# Tuning a nanobody against N-alpha-acetyltransferase 80

The target is N-alpha-acetyltransferase 80 from the sponge group Heteroscleromorpha, though the sequence used here may cover only one domain.

Target sequence: MEIVRLRMRHDLRVETAQLLNSEWPRSLAARLINLEEGEGVLPCSLVLLHNDQEVVGHVRLHAVSGRSHAVLLESLLVSREWRGRGLGAKLMSAAEEYAVGLDFHTIHLSTHDKQDFYRHLGYEDGPPTSALRDCVARLNKKQQVEVLVSTHPSIIPPPPPPPPPPLPPSPTCTQRHTLTWMKKNL

Starting nanobody (VHH): QVQLVESGGGLVQAGGSLRLSCAASRRISDFFGMAWFRQAPGKEREFVAKIGNKGGFITYGDSVKGRFTISRDKGKNTVYLQMDSLKPEDTAVYYCAARSEFRVTTSGNGFDYWGQGTQVTVSS

Here is the predicted structure of the unmutated complex.
């Protein structure tokens, strides 16, 4: 098995989306948009491959707004038939190697039910952390703050509010009152 | 095409030290990691040390931990292996390796480019 960047395997984007949808259903079109990576080192999806072709796991790293040495980790998933073999820990180790190798010093994540898994890997409780990412409701709120004032050129509209914290990879945009935020200094 | 050239091998007495160098034809920051491996006659290739492209995520093989140090030079395209407290069991051909793309394998064979090796011989 090997762990590689999804951007190097565009042929596996649909299979990766189907894996994520098996746990957190979304439309295929919405999922494929969420898997776009651009040309930079972040955002980045890492995929676990069996025999170079079968996607059996996924994890994703995002840049953190205003913090050049931190990443936000989301969407850690192992295919149900491959669970119980330590592959989630191998994906986390690869994500940590990727982050440290690119001079990131901290990984942040949130979880509602896997706290013991992450604590076993050296994660501890930490503050809520935002990726630079908008949801639909926050886009509408941003649009409301842009006002043109044509009568006085010295009046500058206020900057838009910061984006909300990133949503966990769940089937809905749910409230986060049950989430545990965790971090690991690398 | 990436080229890796090892140097600094030779004959040394047990308890001595050597420093190996690996010169790369491209910037070290253009790789997703570099490593040292070794192979003794009749044995499989053994992992020695690995370093990330910005100098982080350093890992050592159990047989060399505490005795060997991997490092890099930002101003030169060079990775080093400082080998201290050498033992006859460290006698091998030492290979430099690099990966141009992020890849982690369960077998440890994620490296795409290999040097031709440098001989290290430790006499008792």
């Amino acid at each position: 098995m090997e762990i590689v960047r999804l951007r190097m395997r565009h042929d596996l984007r649909v299979e990766t989306a189907q894996l994520l949808n098996s746990e957190w259903p979304r439309s295929l079109a919405a999922r494929l948009i969420n898997l776009e990576e651009g040309e930079g080192v972040l955002p980045c999806s890492l995929v676990l491959l069996h025999n170079d072709q079968e996607v059996v796991g996924h994890v994703r790293l995002h840049a953190v707004s205003g913090r050049s040495h931190a990443v936000l980790l989301e969407s850690l998933l192992v295919s149900r038939e491959w669970r119980g073999r330590g592959l989630g820990a191998k994906l986390m180790s690869a994500a940590e190697e990727y982050a440290v190798g690119l001079d990131f010093h901290t990984i942040h994540l949130s979880t509602h039910d896997k706290q013991d898994f992450y604590r076993h890997l050296g994660y501890e409780d930490g503050p809520p952390t935002s990726a630079l990412r908008d949801c639909v409701a926050r886009l509408n709120k941003k649009q409301q703050v842009e006002v043109l004032v044509s009568t006085h050129p010295s009046i500058i509209p206020p900057p838009p509010p910061p984006p909300p914290p990133p949503l966990p990879p769940s089937p809905t945009c749910t409230q986060r009152h049950t989430l545990t935020w965790m971090k690991k200094n690398l | 095409q990436v080229q890796l050239v090892e140097s600094g091998g030779g004959l040394v007495q047990a308890g001595g030290s050597l420093r190996l160098s690996c010169a790369a034809s491209r910037r070290i920051s253009d790789f997703f990691g570099m490593a040292w491996f070794r192979q003794a006659p009749g044995k499989e290739r053994e992992f020695v040390a690995k370093i990330g492209n910005k100098g982080g995520f350093i890992t050592y093989g159990d047989s060399v931990k505490g005795r060997f140090t991997i490092s890099r030079d930002k101003g030169k395209n060079t990775v080093y292996l400082q080998m201290d407290s050498l033992k006859p069991e460290d006698t091998a051909v030492y290979y430099c390796a690099a990966r141009s793309e992020f890849r982690v394998t369960t077998s440890g064979n994620g490296f795409d480019y290999w040097g031709q090796g440098t001989q290290v011989t430790v006499s008792s």

The site spans the target's N-terminal strand, around E2 to R5, and a helix carrying E97, Y98 and V100 that ends just before D103. The nanobody's CDR3 loop lies along the strand and reaches the helix, which CDR1 and CDR2 also touch. Residues are numbered sequentially along each chain, without an antibody scheme.

Nothing here is measured in a lab: the structures and the effect of each mutant are computed predictions. Every mutant is built on the running best and compared with it.

## 1. G52N

G52N, in CDR2, is predicted to diminish binding. The glycine has no lasting target contact, and the asparagine only grazes target E97 and G101. Meanwhile, binder F32 and E101 lose their hold on target R5, and binder K54 stops packing on target D103. The added side chain may nudge the loops out of place. The starting design stays the running best.

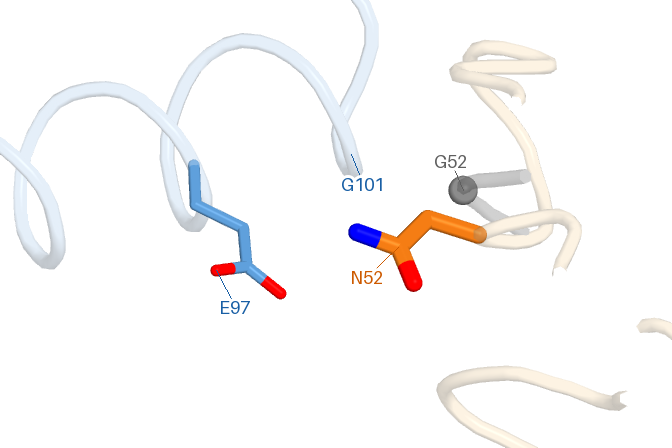
G52N beside target E97 and G101, with the old side chain gray, the new one orange and target residues blue. The close-ups each come from a single predicted structure, whose polar contacts are dashed; the discussion ignores those that don't recur across predictions.

## 2. F32M, F57P, E101N and F102P

Together, F32M, F57P, E101N and F102P are predicted to destabilize the complex severely. They remove three aromatic rings that rest on the target helix, along with binder E101's salt bridge to target R5. The mutant cannot be placed reliably on the target. Lost packing and proline's backbone restrictions are both plausible causes.

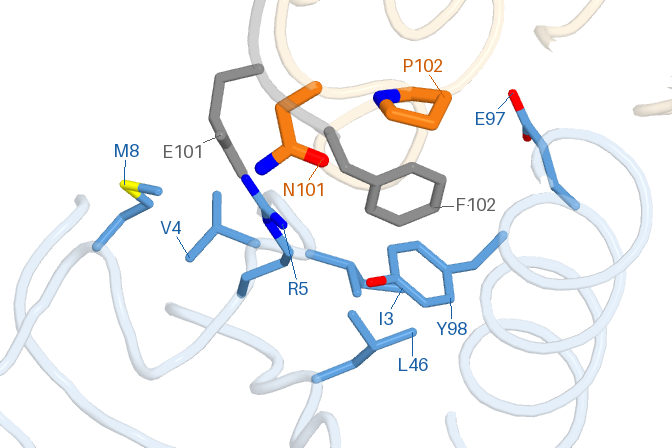
F102P and E101N, laid onto the earlier design's pose, near target R5, M8, L46, E97 and Y98.

## 3. F32E, V104H and T106F

Predicted binding is essentially unchanged by F32E, V104H and T106F. Binder H104 keeps valine's backbone hydrogen bond to target I3, packs on I3, S93 and A94, and hydrogen-bonds to E97. Binder F106 trades hydrogen bonds with target M1 for broader packing that reaches I3, L48, L87 and K90.

However, binder E32 loses the phenylalanine's contacts with target R5, Y98 and L102, and binder K54 and F57 also shed packing. Gains and losses may cancel, and the mutant is not kept.

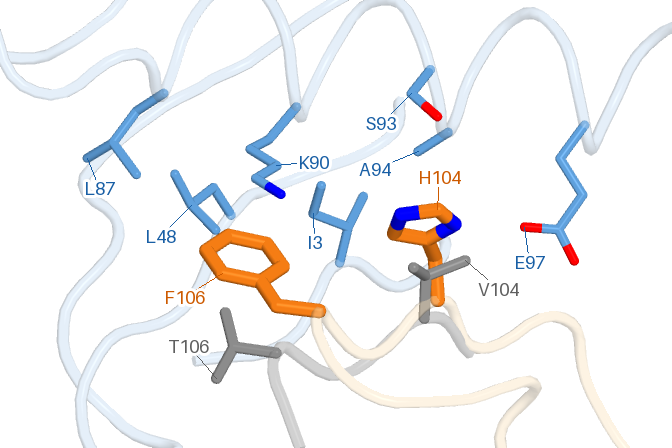
V104H and T106F among target I3, L48, L87, K90, S93, A94 and E97.

## 4. V104L

On its own, V104L in CDR3 is predicted to diminish binding sharply. Valine pairs its backbone with target I3, whereas the leucine mutant has no dependable pose. Size alone is an unlikely explanation, since histidine fits here in mutant 3, albeit with other substitutions. Leucine's branching may suit this spot between strand and helix poorly.

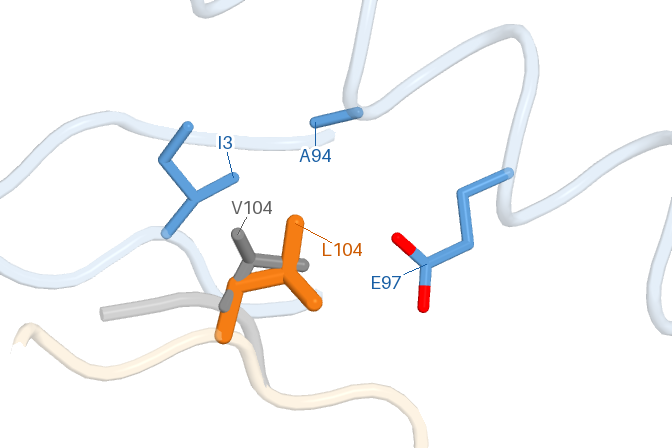
V104L beside target I3, A94 and E97.

## 5. F32V, K54V and T106V

The combination of F32V, K54V and T106V is predicted to destabilize the complex greatly. The original residues, one in each CDR, touch target Y98, D103 and M1, respectively, among other contacts. Valine may be too short to replace phenylalanine or lysine, and it lacks threonine's hydroxyl. With no trustworthy pose, the cause stays open.

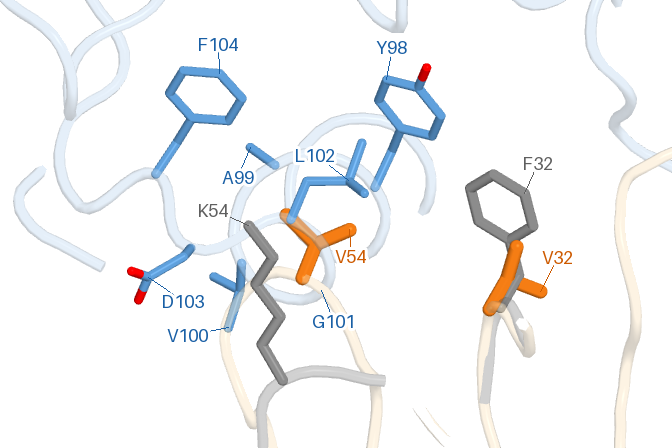
K54V and F32V, laid onto the earlier design's pose, along target Y98 to F104.

## 6. F111Y

F111Y, in CDR3, is predicted to boost binding strongly. Neither ring makes a lasting target contact, so the effect appears indirect. In CDR2, N53 gains a hydrogen bond to the backbone of target G101, while K54 exchanges packing on target L102 and D103 for packing on V100 and a salt bridge with D103. Binder F32 leaves target R5.

The contacts do not show how one added hydroxyl produces these shifts. This mutant becomes the running best.

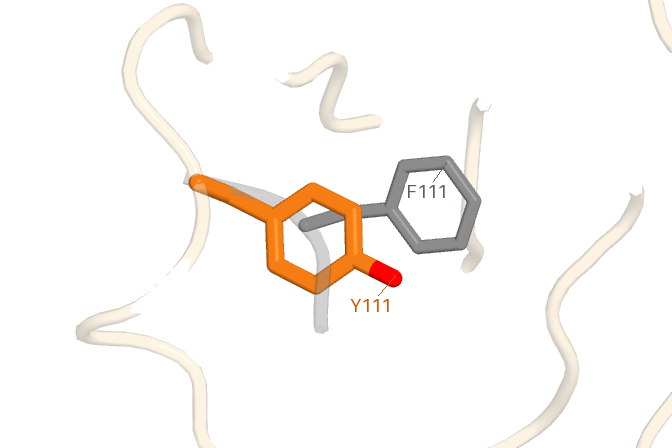
F111Y, with no target residue close enough to be drawn.

## 7. F32P, G52N and S107R

Adding F32P, G52N and S107R is predicted to stabilize the complex. Binder R107 reaches where serine does not, packing on target E2 and forming a salt bridge with it. Binder N52 now packs on target E97, although binder K50 loses its salt bridge there and P32 gives up packing on target Y98 and L102.

The new charge pair is an appealing explanation, but it is not isolated. G52N is unfavorable alone in mutant 1, so it either behaves differently here or is outweighed. All three substitutions carry forward.

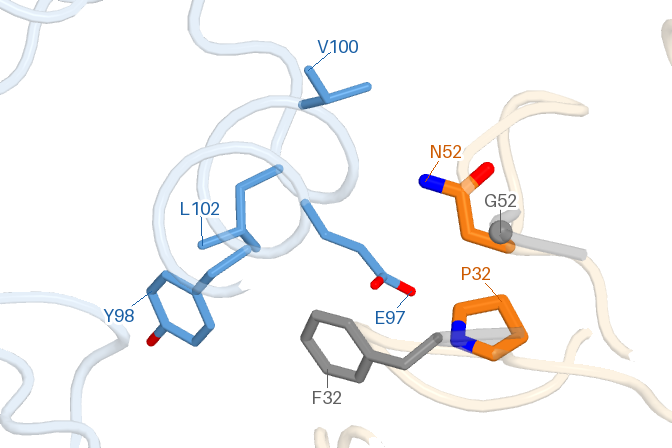
F32P and G52N near target E97, Y98, V100 and L102.

## 8. D30Y, F31W, N53V and K54H

With D30Y, F31W, N53V and K54H, binding is predicted to diminish markedly. Two previously unengaged CDR1 positions gain packing, Y30 on target L102 and W31 on target R5, V41, Y98 and L102. But CDR2 loses its hydrogen bond to target G101 and its salt bridge with D103. Those polar links at the helix end may matter more than extra aromatic surface.

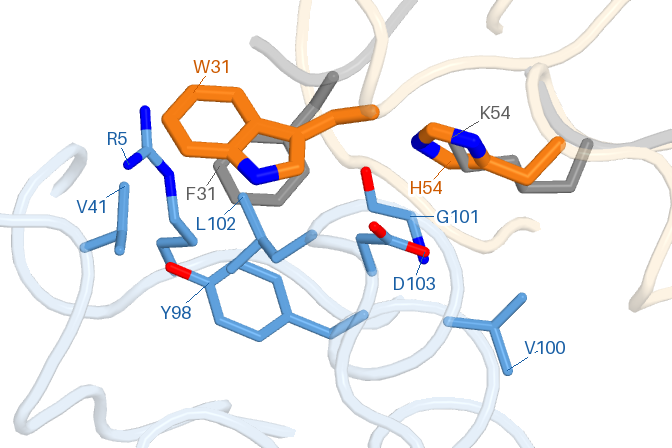
K54H and F31W with target R5, V41, Y98 and V100 to D103.

## 9. N52S, F57W, R103P and R107H

A mutant carrying N52S, F57W, R103P and R107H is predicted to destabilize the complex severely. Both binder arginines that pair with target E2 disappear, and two residues that pack on target E97 change size. No reliable pose emerges. Mostly neutral histidine is probably a poor stand-in for arginine, and proline could distort CDR3.

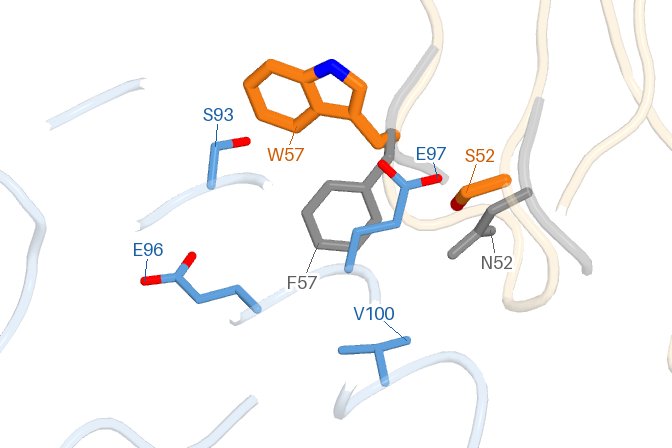
F57W and N52S, laid onto the earlier design's pose, near target S93, E96, E97 and V100.

## 10. F31S, N52H and N109H

F31S, N52H and N109H are predicted to diminish binding greatly. Of the original residues, only N52 packs on the target, at E97, while N109 just brushes target E2. Histidine might crowd the helix, or F31 might support its own loop, but the mutant's placement is too uncertain to tell.

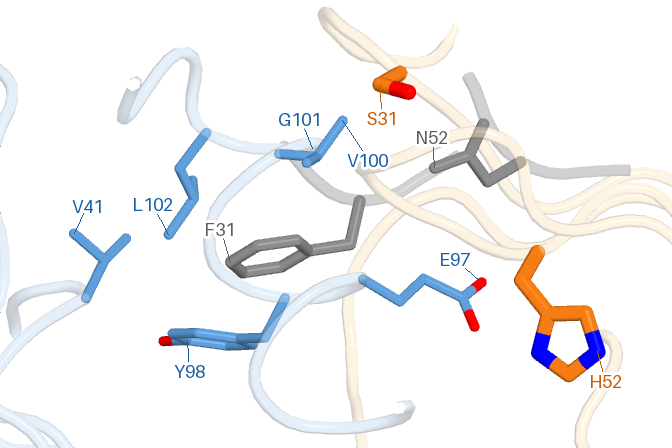
N52H and F31S, laid onto the earlier design's pose, near target V41, E97, Y98 and L102.

## 11. D30T, F31T, N53K and T105I

Introducing D30T, F31T, N53K and T105I is predicted to destabilize the complex sharply. In the running best, binder N53 hydrogen-bonds to target G101 and binder T105 to target E2, while the two CDR1 residues have no stable partner. The mutant finds no convincing pose, possibly because isoleucine has no hydroxyl and lysine cannot copy asparagine's geometry.

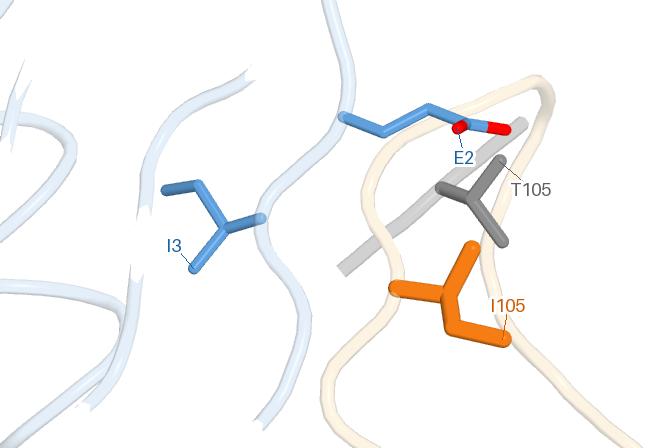
T105I beside target E2 and I3.

## 12. N109E

The single CDR3 substitution N109E is predicted to diminish binding substantially. Asparagine's faint contact with target E2 vanishes, and binder N52, N53 and K54 each lose a helix contact. Salt bridges return from binder K50 to target E97 and from binder E101 to target R5, apparently without compensating. Repulsion from the acidic site is conceivable, but so is a loop rearrangement that depends on neighboring binder residues.

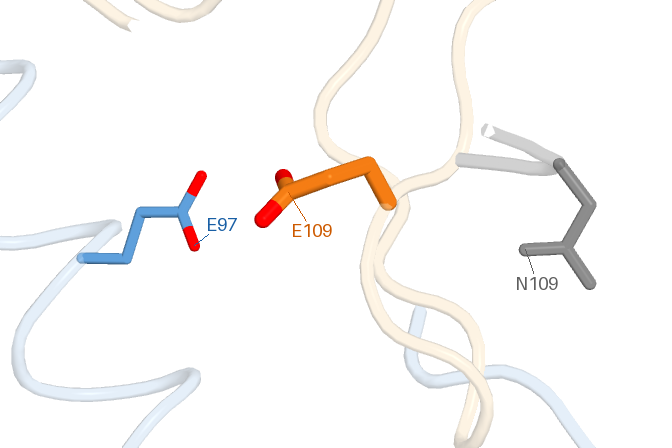
N109E, with the old binder laid onto the new pose and target E97 drawn.

## 13. K50R, F57Y, F102W and R103Q

Combined, K50R, F57Y, F102W and R103Q are predicted to destabilize the complex greatly. The pose shifts. Binder W102 rests on target M8 instead of L46, E97 and Y98, and binder Y57 leaves the helix, which R50 only skims. Binder Q103 loses arginine's salt bridge with target E2. Even chemically similar replacements may upset a close fit, though the lost charge could matter as much.

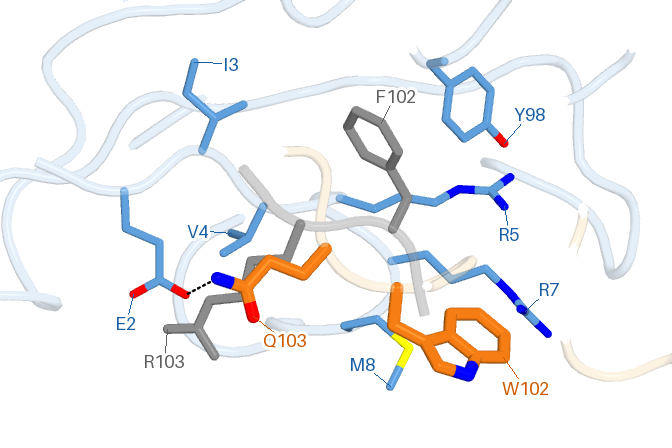
F102W and R103Q near target E2 to R5, M8 and Y98.

## 14. G33S, R99L, G108P and N109E

G33S, R99L, G108P and N109E are together predicted to boost binding. In CDR1, S33 supplies a hydrogen bond to target E97 that glycine lacks, and binder K50 regains its salt bridge there. Binder R99, which pairs with E97 in the starting design, has already disengaged, and none of the new CDR3 residues holds a target contact.

N109E is costly alone, so its companions seem to offset or accommodate it, perhaps by reshaping the loop. All four join the running best.

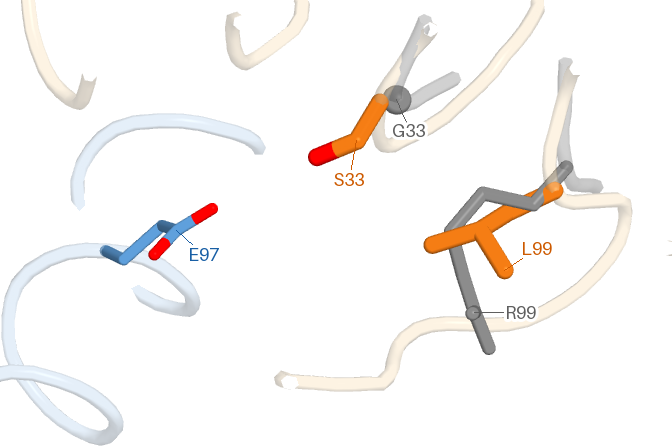
G33S and R99L with target E97.

## 15. F57S, R103Q and V104Y

Binding is predicted to diminish steeply with F57S, R103Q and V104Y. The mutant removes the ring lying on target E96, E97 and V100, neutralizes a partner of target E2, and enlarges the residue paired with target I3. Any of these could contribute, and there is no credible pose to separate them.

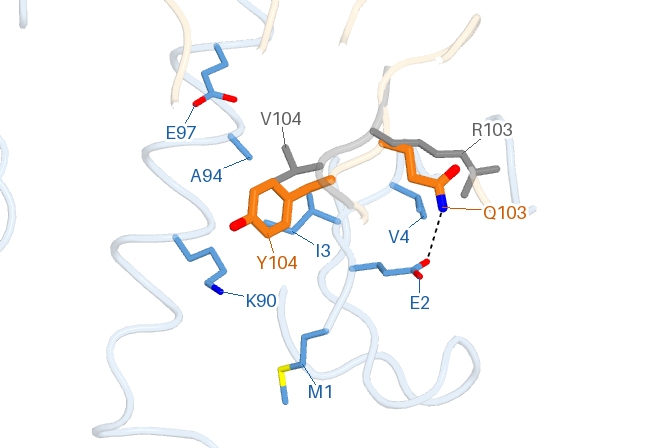
V104Y and R103Q near target M1 to V4, K90, A94 and E97.

## 16. K54V, F57Y and T105E

The substitutions K54V, F57Y and T105E are predicted to destabilize the complex. Binder Y57 preserves phenylalanine's helix packing, but V54 loses the salt bridge with target D103. Binder E105 replaces a hydrogen bond to target E2 with a nearby like charge, and S33 lets go of target E97. A poorer charge match is a likely reason.

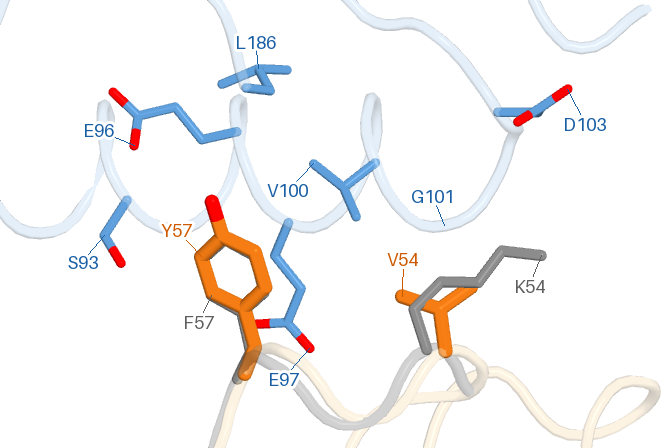
F57Y and K54V near target E96, E97, V100, G101 and D103.

## 17. P32W, G56S and R107S

P32W, G56S and R107S are predicted to leave binding about level. Unlike proline, binder W32 packs on target Y98, G101 and L102, while S56 lightly touches target V100. Against that, binder S107 lacks arginine's salt bridge to target E2, and S33 loses its hydrogen bond to target E97. The trade appears even, and the running best stands.

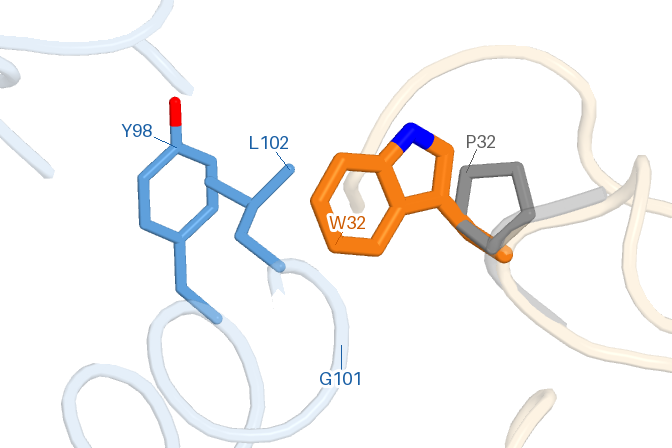
P32W beside target Y98, G101 and L102.

## What this target wants from a binder

The best design overall is mutant 14, which is predicted to bind far better than the start, with a confidently modelled interface. It carries F32P, G33S, G52N, R99L, S107R, G108P, N109E and F111Y.

Final nanobody: QVQLVESGGGLVQAGGSLRLSCAASRRISDFPSMAWFRQAPGKEREFVAKINNKGGFITYGDSVKGRFTISRDKGKNTVYLQMDSLKPEDTAVYYCAALSEFRVTTRPEGYDYWGQGTQVTVSS

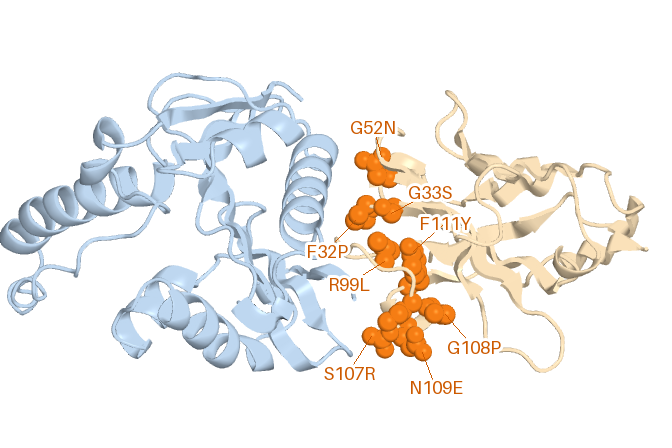
The whole final complex, with the target pale blue, the binder pale orange and side chains that differ from the start as orange spheres.

Along the target's strand, the predictions favor positive charges and a hydrogen-bond donor around E2, supplied by binder R103, R107 and T105. Binder V104 pairs its backbone with target I3, and binder F102 nestles against target L46, E97 and Y98.

On the helix, they favor polar and basic partners for target E97, namely binder S33, K50 and N52, with an aromatic ring at binder position 57. At the helix end, binder N53 donates a hydrogen bond to target G101, and the long, positive K54 reaches target D103. Away from the contact surface, tyrosine is preferred to phenylalanine at binder position 111.

The predictions disfavor leucine at binder position 104, as well as combinations that replace F102 or R103, break the links at the helix end, or put an acid at 105. Extra aromatic packing from CDR1 brings no net gain in the combinations tried. Context matters too: G52N and N109E are each unfavorable alone, yet both belong to the design with the best predicted binding.